The target was a BON domain-containing protein from Rhodobacterales.

Target sequence: MPRNVWHRLREAEAVTVTRRLPVQFDLEARTEVATTGPVSLTRVAHQVRQDMWRGLQGVRGFSPAVRVELRTGGVCIIAGGRIDGAAPTEATLHRLQRLLESRAHQGRWLRHAALDPSARERGCACT

Starting minibinder sequence: SSREQKEFNRKYDRKMDRAYRKFDREMRRKFGPGWTPGRSTPAQNEAELEFFRKMNRDFDRFERDFERKFGIQ

Computed backbone of the complex, before any changes:
């Protein structure tokens, strides 16, 4: 597979973006995030992927994957991916868990993914 | 340094924010103020796929630029 190809797998209430097929979560963390309106699951997955790359630099043999599932009142984000070779360390898993639970990251992900244009604008200054 | 890396990431984030806003404005201009990413005709879906591909190419370039500037991981 070319290095710069990303696969998007679209389902009725979920999207998975992955570097490699089949989708495989040797490393896996998840979080649920409340939403105030409908969001694009693809955009959430794209945002999480980028932050995961930033947060997990140096993990050898890592091929990222993100799955976002629609939930009542929000989304479930499942992040991680395939690791060739040794199993992921506990430190790597904890770093990914903290990334997924960061309110600052979650706010940015949802702001960029909001389907309501006024919600996207309000995410800069509202409340 | 870690500070320089964070600044490099923030510059990319601002670029990404502008790209999303620009794309949303273009789509609403072309297809009407009621357009949303989740409800696409074939023409709208094609435009969204092109945007997704562009964002992936831009991020792959960012990855290379980051590695060149701060070292290979």
């Amino acid at each position: 597979m070319p290095r710069n190809v990303w696969h998007r797998l679209r389902e009725a209430e979920a999207v998975t973006v992955t570097r490699r097929l089949p989708v495989q979560f040797d490393l896996e963390a998840r979080t649920e995030v409340a939403t105030t309106g409908p969001v694009s699951l693809t955009r959430v997955a794209h945002q999480v992927r980028q932050d995961m790359w930033r947060g997990l630099q140096g993990v050898r043999g890592f091929s990222p994957a993100v799955r976002v599932e629609l939930r009542t009142g929000g989304v479930c984000i499942i992040a991680g991916g395939r690791i060739d070779g040794a199993a992921p360390t506990e430190a790597t898993l904890h770093r990914l868990q903290r990334l997924l639970e960061s309110r600052a990251h979650q706010g940015r992900w949802l702001r960029h993914a909001a389907l309501d244009p006024s919600a996207r604008e309000r995410g800069c200054a509202c409340t | 340094s870690s500070r320089e890396q964070k600044e490099f990431n923030r510059k990319y984030d601002r670029k990404m924010d502008r790209a999303y806003r620009k794309f949303d404005r273009e789509m609403r201009r072309k297809f009407g103020p009621g357009w949303t990413p989740g409800r696409s005709t074939p023409a709208q879906n094609e435009a969204e796929l092109e945007f997704f591909r562009k964002m992936n190419r831009d991020f792959d370039r960012f990855e290379r630029d980051f590695e060149r500037k701060f070292g290979i991981q």

Every structure and every change in binding described here was computed, and none was measured.

Round 1. With p.Phe59Met, predicted binding weakened. In the binder's second helix, Phe59 had rested against the target's Gln50 and Trp53, whereas the methionine variant could not be placed reliably on the target. A flexible chain may have been a poor substitute for a flat ring beside the tryptophan. The starting sequence remained the working design.

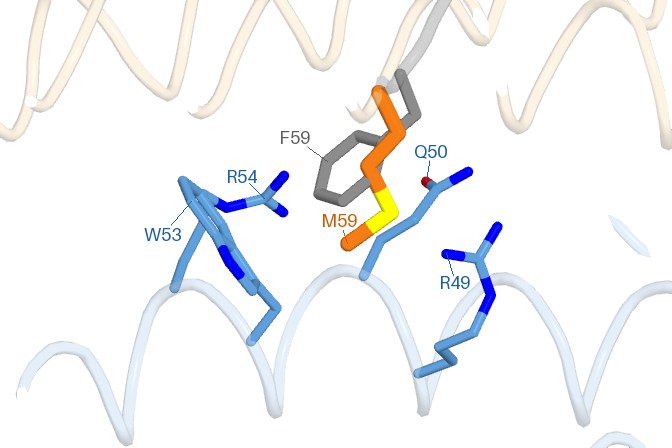
The p.Phe59Met swap, with the old side chain in gray, the new one in orange and target residues Arg49, Gln50, Trp53 and Arg54 in blue. Each close-up shows one of several predicted models, with close polar atoms joined by dashes; the text goes by what most predictions agree on, which may be fewer bonds.

Round 2. The swap p.Met16Ser in the binder was expected to raise affinity for the target. Neither methionine nor the smaller, polar serine made lasting contact with the target from this site in the first helix, so the contacts did not explain the gain. Ser16 entered the working design.

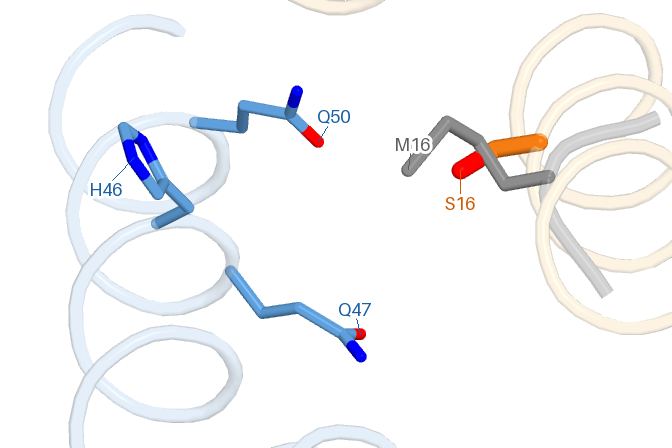
The p.Met16Ser swap, shown with target residues His46, Gln47 and Gln50.

Round 3. If the binder took on p.Met55Tyr, its engagement with the target was predicted to be greatly impaired. Met55, in the second helix, had no consistent target partner, yet tyrosine there left the complex without a dependable arrangement. The bulky ring may have crowded the interface or the binder's own helices. Methionine stayed.

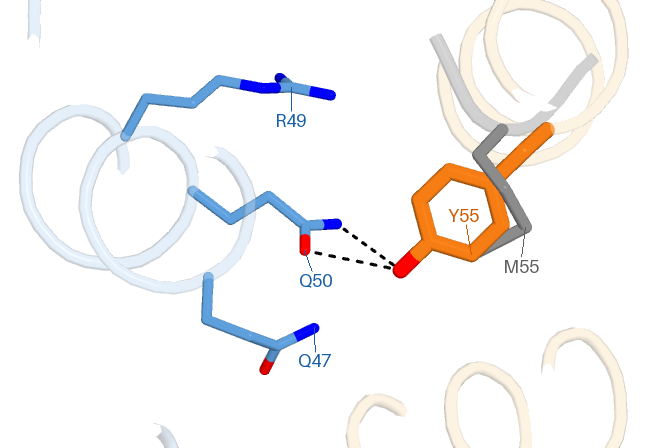
The p.Met55Tyr swap, shown with target residues Gln47, Arg49 and Gln50.

Round 4. Next came p.Asn9Tyr, which made modelled binding much worse. Asn9, in the binder's first helix, had lain against the target's Arg54, and no trustworthy binding mode emerged with tyrosine. The site seemed to suit a compact polar amide better than a large aromatic group, and the swap was dropped.

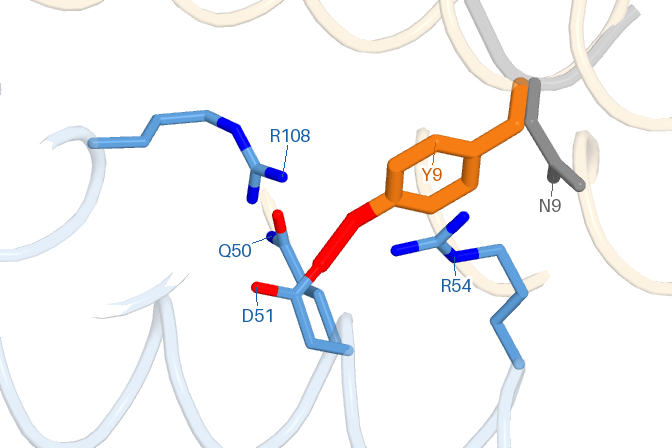
The p.Asn9Tyr swap, shown with target residues Gln50, Asp51, Arg54 and Arg108.

Round 5. In the event of p.Glu63Tyr + p.Phe66Gln, affinity was predicted to decrease. In the binder's second helix, Glu63 had leaned on target Trp53 and Phe66 on target Gln57. Tyr63 instead met target Arg54 and Gln57, while Gln66 found no regular partner. The binder shifted, gaining a hydrogen bond from its Tyr12 to target Asp51 and a salt bridge from its Glu48 to target Arg43. However, its Asn9 and Asp13 let go of target Arg54, and its Asn56 left target Trp6. Neither swap could be blamed alone, and neither was kept.

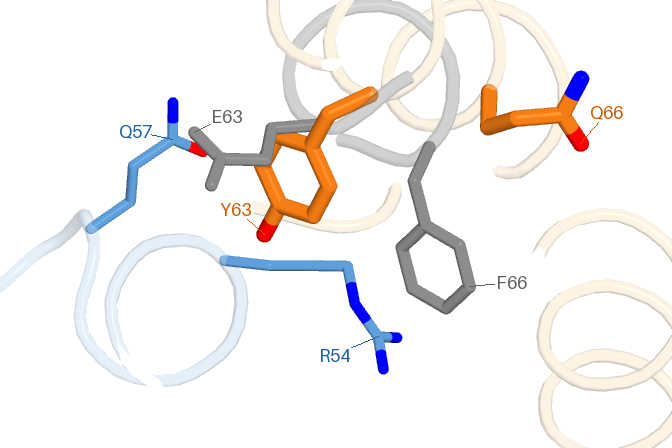
The p.Glu63Tyr + p.Phe66Gln swaps, with the old binder laid onto the new pose and target residues Arg54 and Gln57 drawn.

Round 6. Relative to the working design, p.Tyr12Arg was predicted to be detrimental to binding. Tyr12, in the first helix, had only grazed target Gln50 and Arg54, and arginine just brushed Arg54. Binder Glu48 gained a salt bridge to target Arg10, but binder Phe62 lost its contact with Arg54. Placing a positive charge near a target arginine may have been the cost. Tyr12 was retained.

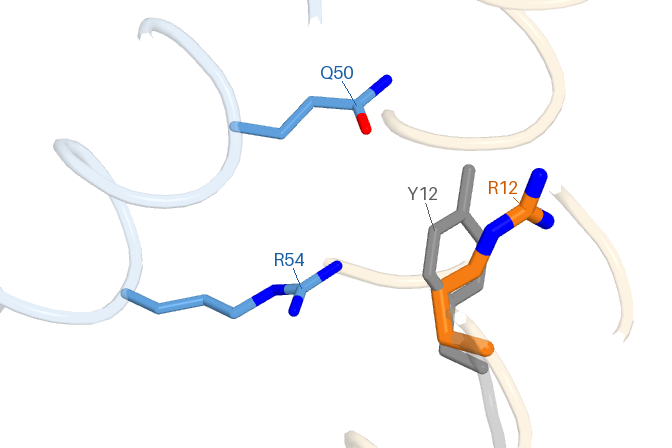
The p.Tyr12Arg swap, shown with target residues Gln50 and Arg54.

Round 7. With p.Asp17Leu, computed binding improved. Asp17, in the first helix, had both touched and hydrogen-bonded to target His112. Leucine kept only the packing, which suggested that a nonpolar surface suited the histidine ring. Binder Ser16 now hydrogen-bonded to His112, and binder Asn56 to target His46, while the binder's Phe52 and Phe62 came away from target Arg43 and Arg54, respectively. Leu17 was carried forward.

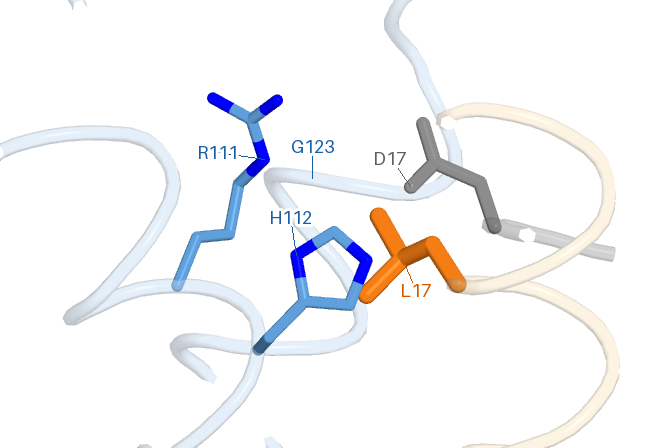
The p.Asp17Leu swap, shown with target residues Arg111, His112 and Gly123.

Round 8. Introducing p.Asp13Tyr into the binder was expected to lower affinity sharply. From the first helix, Asp13 had formed salt bridges with target Arg54 and Arg108; tyrosine offered a hydrogen bond to target Gln47 instead. The binder moved, its Ser16 losing the bond to target His112, its Phe52 trading target His46 for Arg8, and its Phe62 settling on target Trp53. These new contacts apparently could not replace a negative charge between the arginines, and Asp13 stayed.

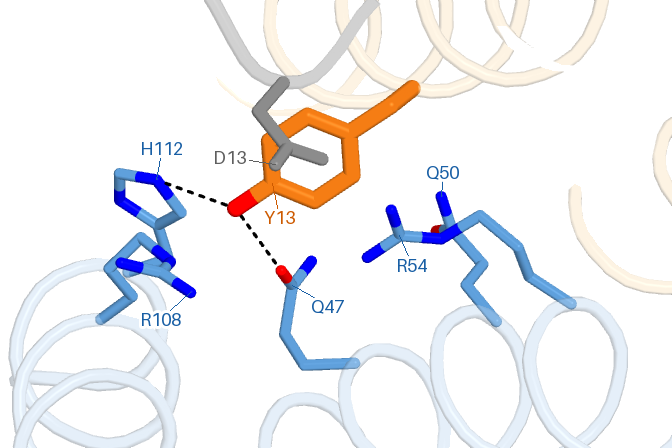
The p.Asp13Tyr swap, shown with target residues Gln47, Arg54, Arg108 and His112.

Round 9. If the binder carried p.Phe59Leu, its modelled engagement was severely impaired. Phenylalanine's fit against target Gln50 and Trp53 gave way to a complex too uncertain to interpret. Since leucine and methionine are both nonpolar, hydrophobicity alone seemed insufficient at this position. The working design kept its ring.

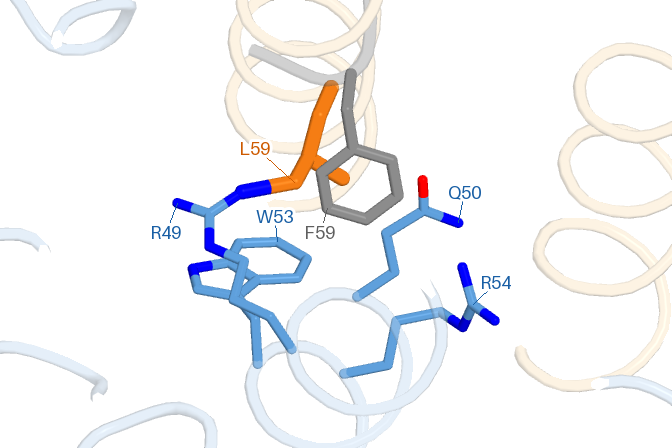
The p.Phe59Leu swap, shown with target residues Arg49, Gln50, Trp53 and Arg54.

Round 10. This round considered p.Glu63Gln, which improved predicted binding. Glutamine lay against target Trp53 as glutamate had, with a similar shape but no charge, perhaps an easier match for the indole ring. Binder Phe52 regained target Arg43, although the hydrogen bonds from binder Ser16 to target His112 and from binder Asn56 to target His46 disappeared. Gln63 joined the working design.

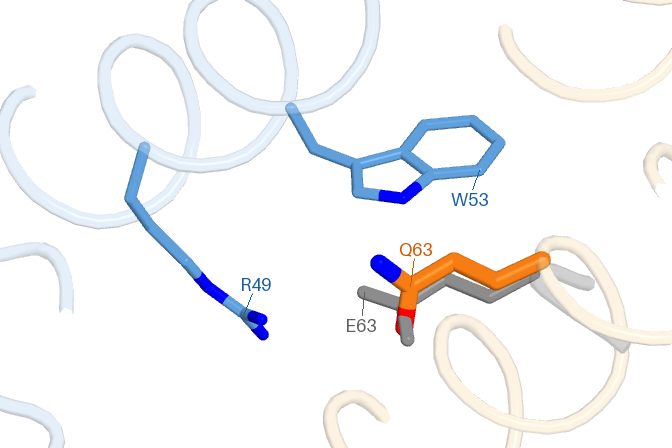
The p.Glu63Gln swap, shown with target residues Arg49 and Trp53.

Round 11. In the case of p.Glu67Asp, affinity was expected to fall steeply. Glu67, late in the second helix, had pressed against target Trp53, whereas aspartate only skimmed that residue and target Gln57. The charge was unchanged and the chain one methylene shorter, so lost reach was the likely cause. The swap was set aside.

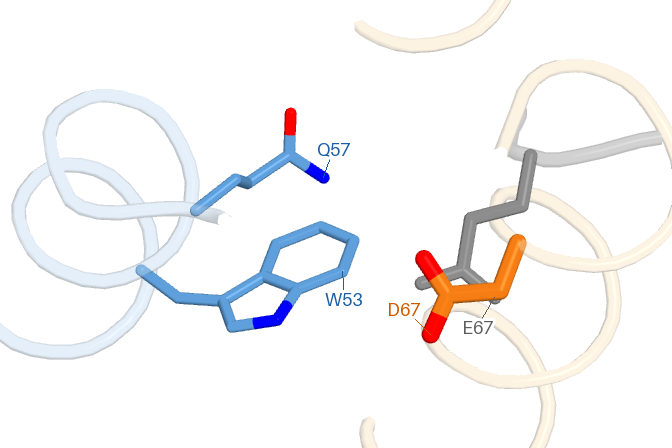
The p.Glu67Asp swap, shown with target residues Trp53 and Gln57.

Round 12. Against the working design, p.Leu17Ser was computed to be highly detrimental to binding. Serine scarcely reached target His112, where leucine had sat. Binder Tyr20 also lost contact with that histidine, and binder Asp13 lost its salt bridge to target Arg108. Leucine's bulk may have supported this whole patch, and it remained in place.

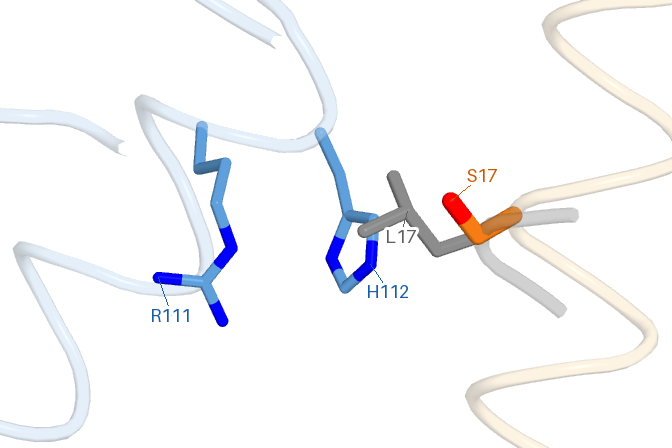
The p.Leu17Ser swap, shown with target residues Arg111 and His112.

Round 13. With p.Asn45Gly, predicted binding weakened greatly. Asn45, early in the second helix, had hydrogen-bonded to target Arg10, and the glycine variant had no well-defined position on the target. Glycine lacks a side chain for such a bond and tends to loosen helices, either of which could have mattered. Asn45 was kept.

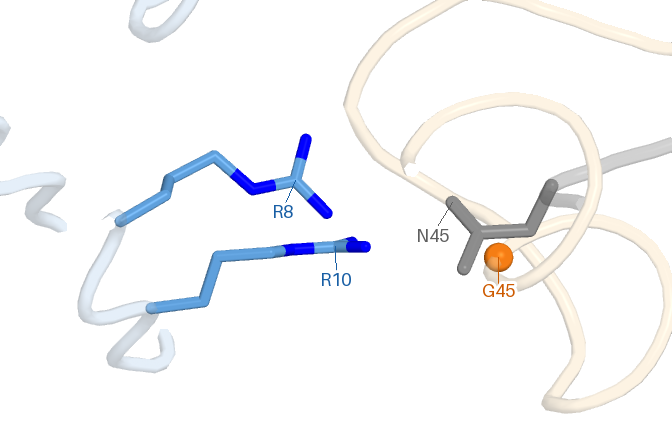
The p.Asn45Gly swap, shown with target residues Arg8 and Arg10.

Round 14. Repeated in the updated binder, p.Phe59Met was expected to lower affinity by a wide margin. Phe59 had still been seated on target Gln50 and Trp53, and methionine again left the binder's placement unresolved. The swaps adopted since the first round had evidently not made the ring dispensable, and Phe59 stayed.

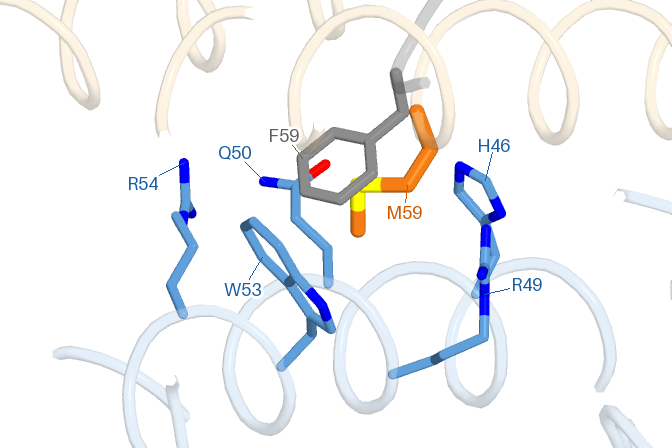
The p.Phe59Met swap, shown with target residues His46, Arg49, Gln50, Trp53 and Arg54.

Round 15. If the binder took on p.Tyr12Gly, its engagement was predicted to suffer badly. Tyr12 had made only glancing contact with target Gln50 and Arg54, but no reliable complex was obtained with glycine. Together with the arginine result, this hinted that the ring helped shape the binder, and glycine may also have destabilized the first helix. The swap was discarded.

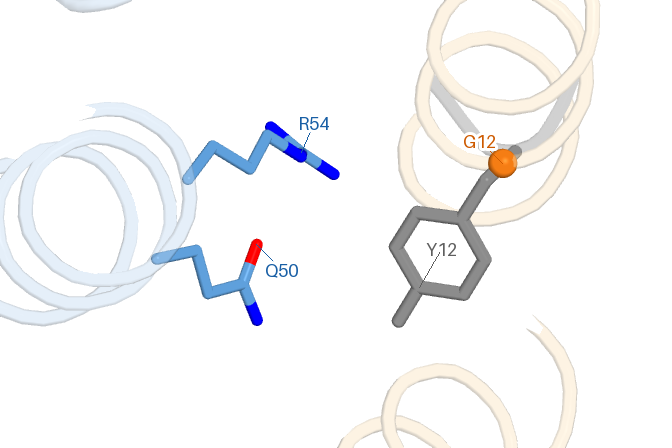
The p.Tyr12Gly swap, shown with target residues Gln50 and Arg54.

Round 16. Then came p.Leu17Gln + p.Phe62Asp, which made computed binding far worse. Binder Leu17 had rested on target His112, and Phe62, in the second helix, had lightly touched target Trp53 and Arg54. The variant could not be positioned with any certainty. Both swaps replaced nonpolar surface with polar groups, a plausible cause, but their effects could not be separated. Neither was adopted.

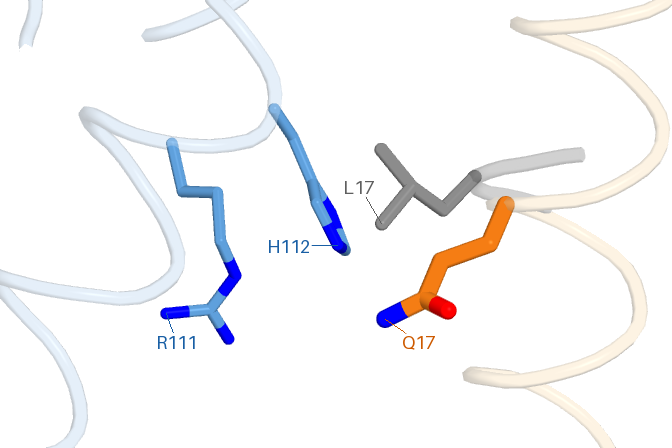
The p.Leu17Gln swap, shown with target residues Arg111 and His112.

Round 17. In the event of p.Gly38Asn + p.Ser40Leu, affinity was predicted to increase greatly. Both sites lay in the binder's loop, and neither had held a steady target contact. Asn38 made a backbone hydrogen bond with target Arg10, bonded to the backbone of target Val39 and Leu41, and nestled against Leu41. Binder Leu40 merely brushed Arg10.

The binder also shifted. Its Asp13 gained a backbone hydrogen bond with target His112, its Tyr20 bonded to target Gln47, and its Asp24 met target Leu115, while its Pro37 and Phe52 left target Arg43. The loop appeared to have become an extra anchor, though neither swap was tested alone. Both were kept.

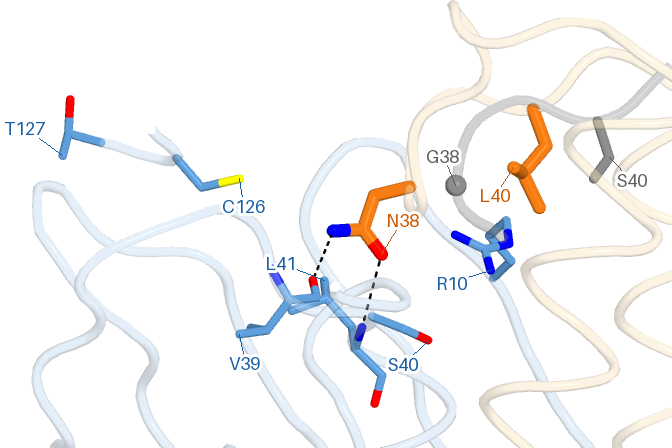
The p.Gly38Asn + p.Ser40Leu swaps, shown with target residues Arg10, Val39, Ser40 and Leu41.

The best design overall carried p.Met16Ser + p.Asp17Leu + p.Gly38Asn + p.Ser40Leu + p.Glu63Gln. It was predicted to bind far better than the start, and its interface was modelled with confidence.

Final sequence: SSREQKEFNRKYDRKSLRAYRKFDREMRRKFGPGWTPNRLTPAQNEAELEFFRKMNRDFDRFQRDFERKFGIQ

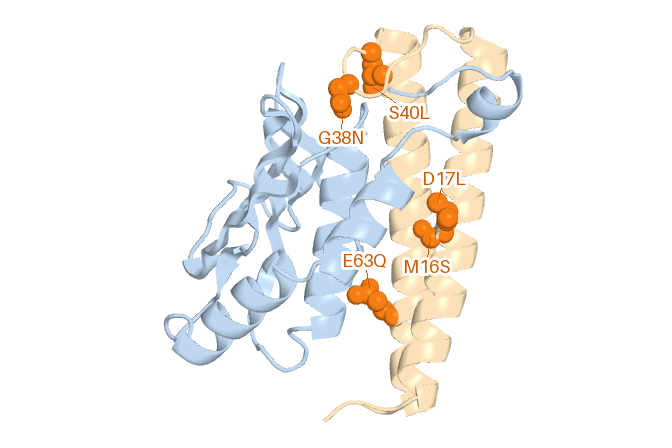
The whole final complex, with the target in pale blue, the binder in pale orange and the side chains that differ from the start as orange spheres.

Taken together, the predictions favored a binder that met this target's arginines with acidic or polar groups and covered its exposed rings. In the first helix, that meant a compact Asn9 beside target Arg54, a negative Asp13 between target Arg54 and Arg108, and a nonpolar Leu17 on target His112. In the second, it meant surrounding target Trp53 with an aromatic Phe59, a neutral Gln63 and a long Glu67, while keeping a polar Asn45 near target Arg8 and Arg10. The loop fared best with Asn38 and Leu40 together, the asparagine reaching the target's backbone. Ser16 was favored for no evident reason. Binder Tyr20, Asp24, Glu48, Phe52 and Asn56 also made extensive contacts in the final model but were never varied.

The predictions argued against tyrosine at binder positions 9, 13 and 55, glycine at helical positions 12 and 45, arginine at 12, serine at 17, a shorter acid at 67, and methionine or leucine in place of the ring at 59.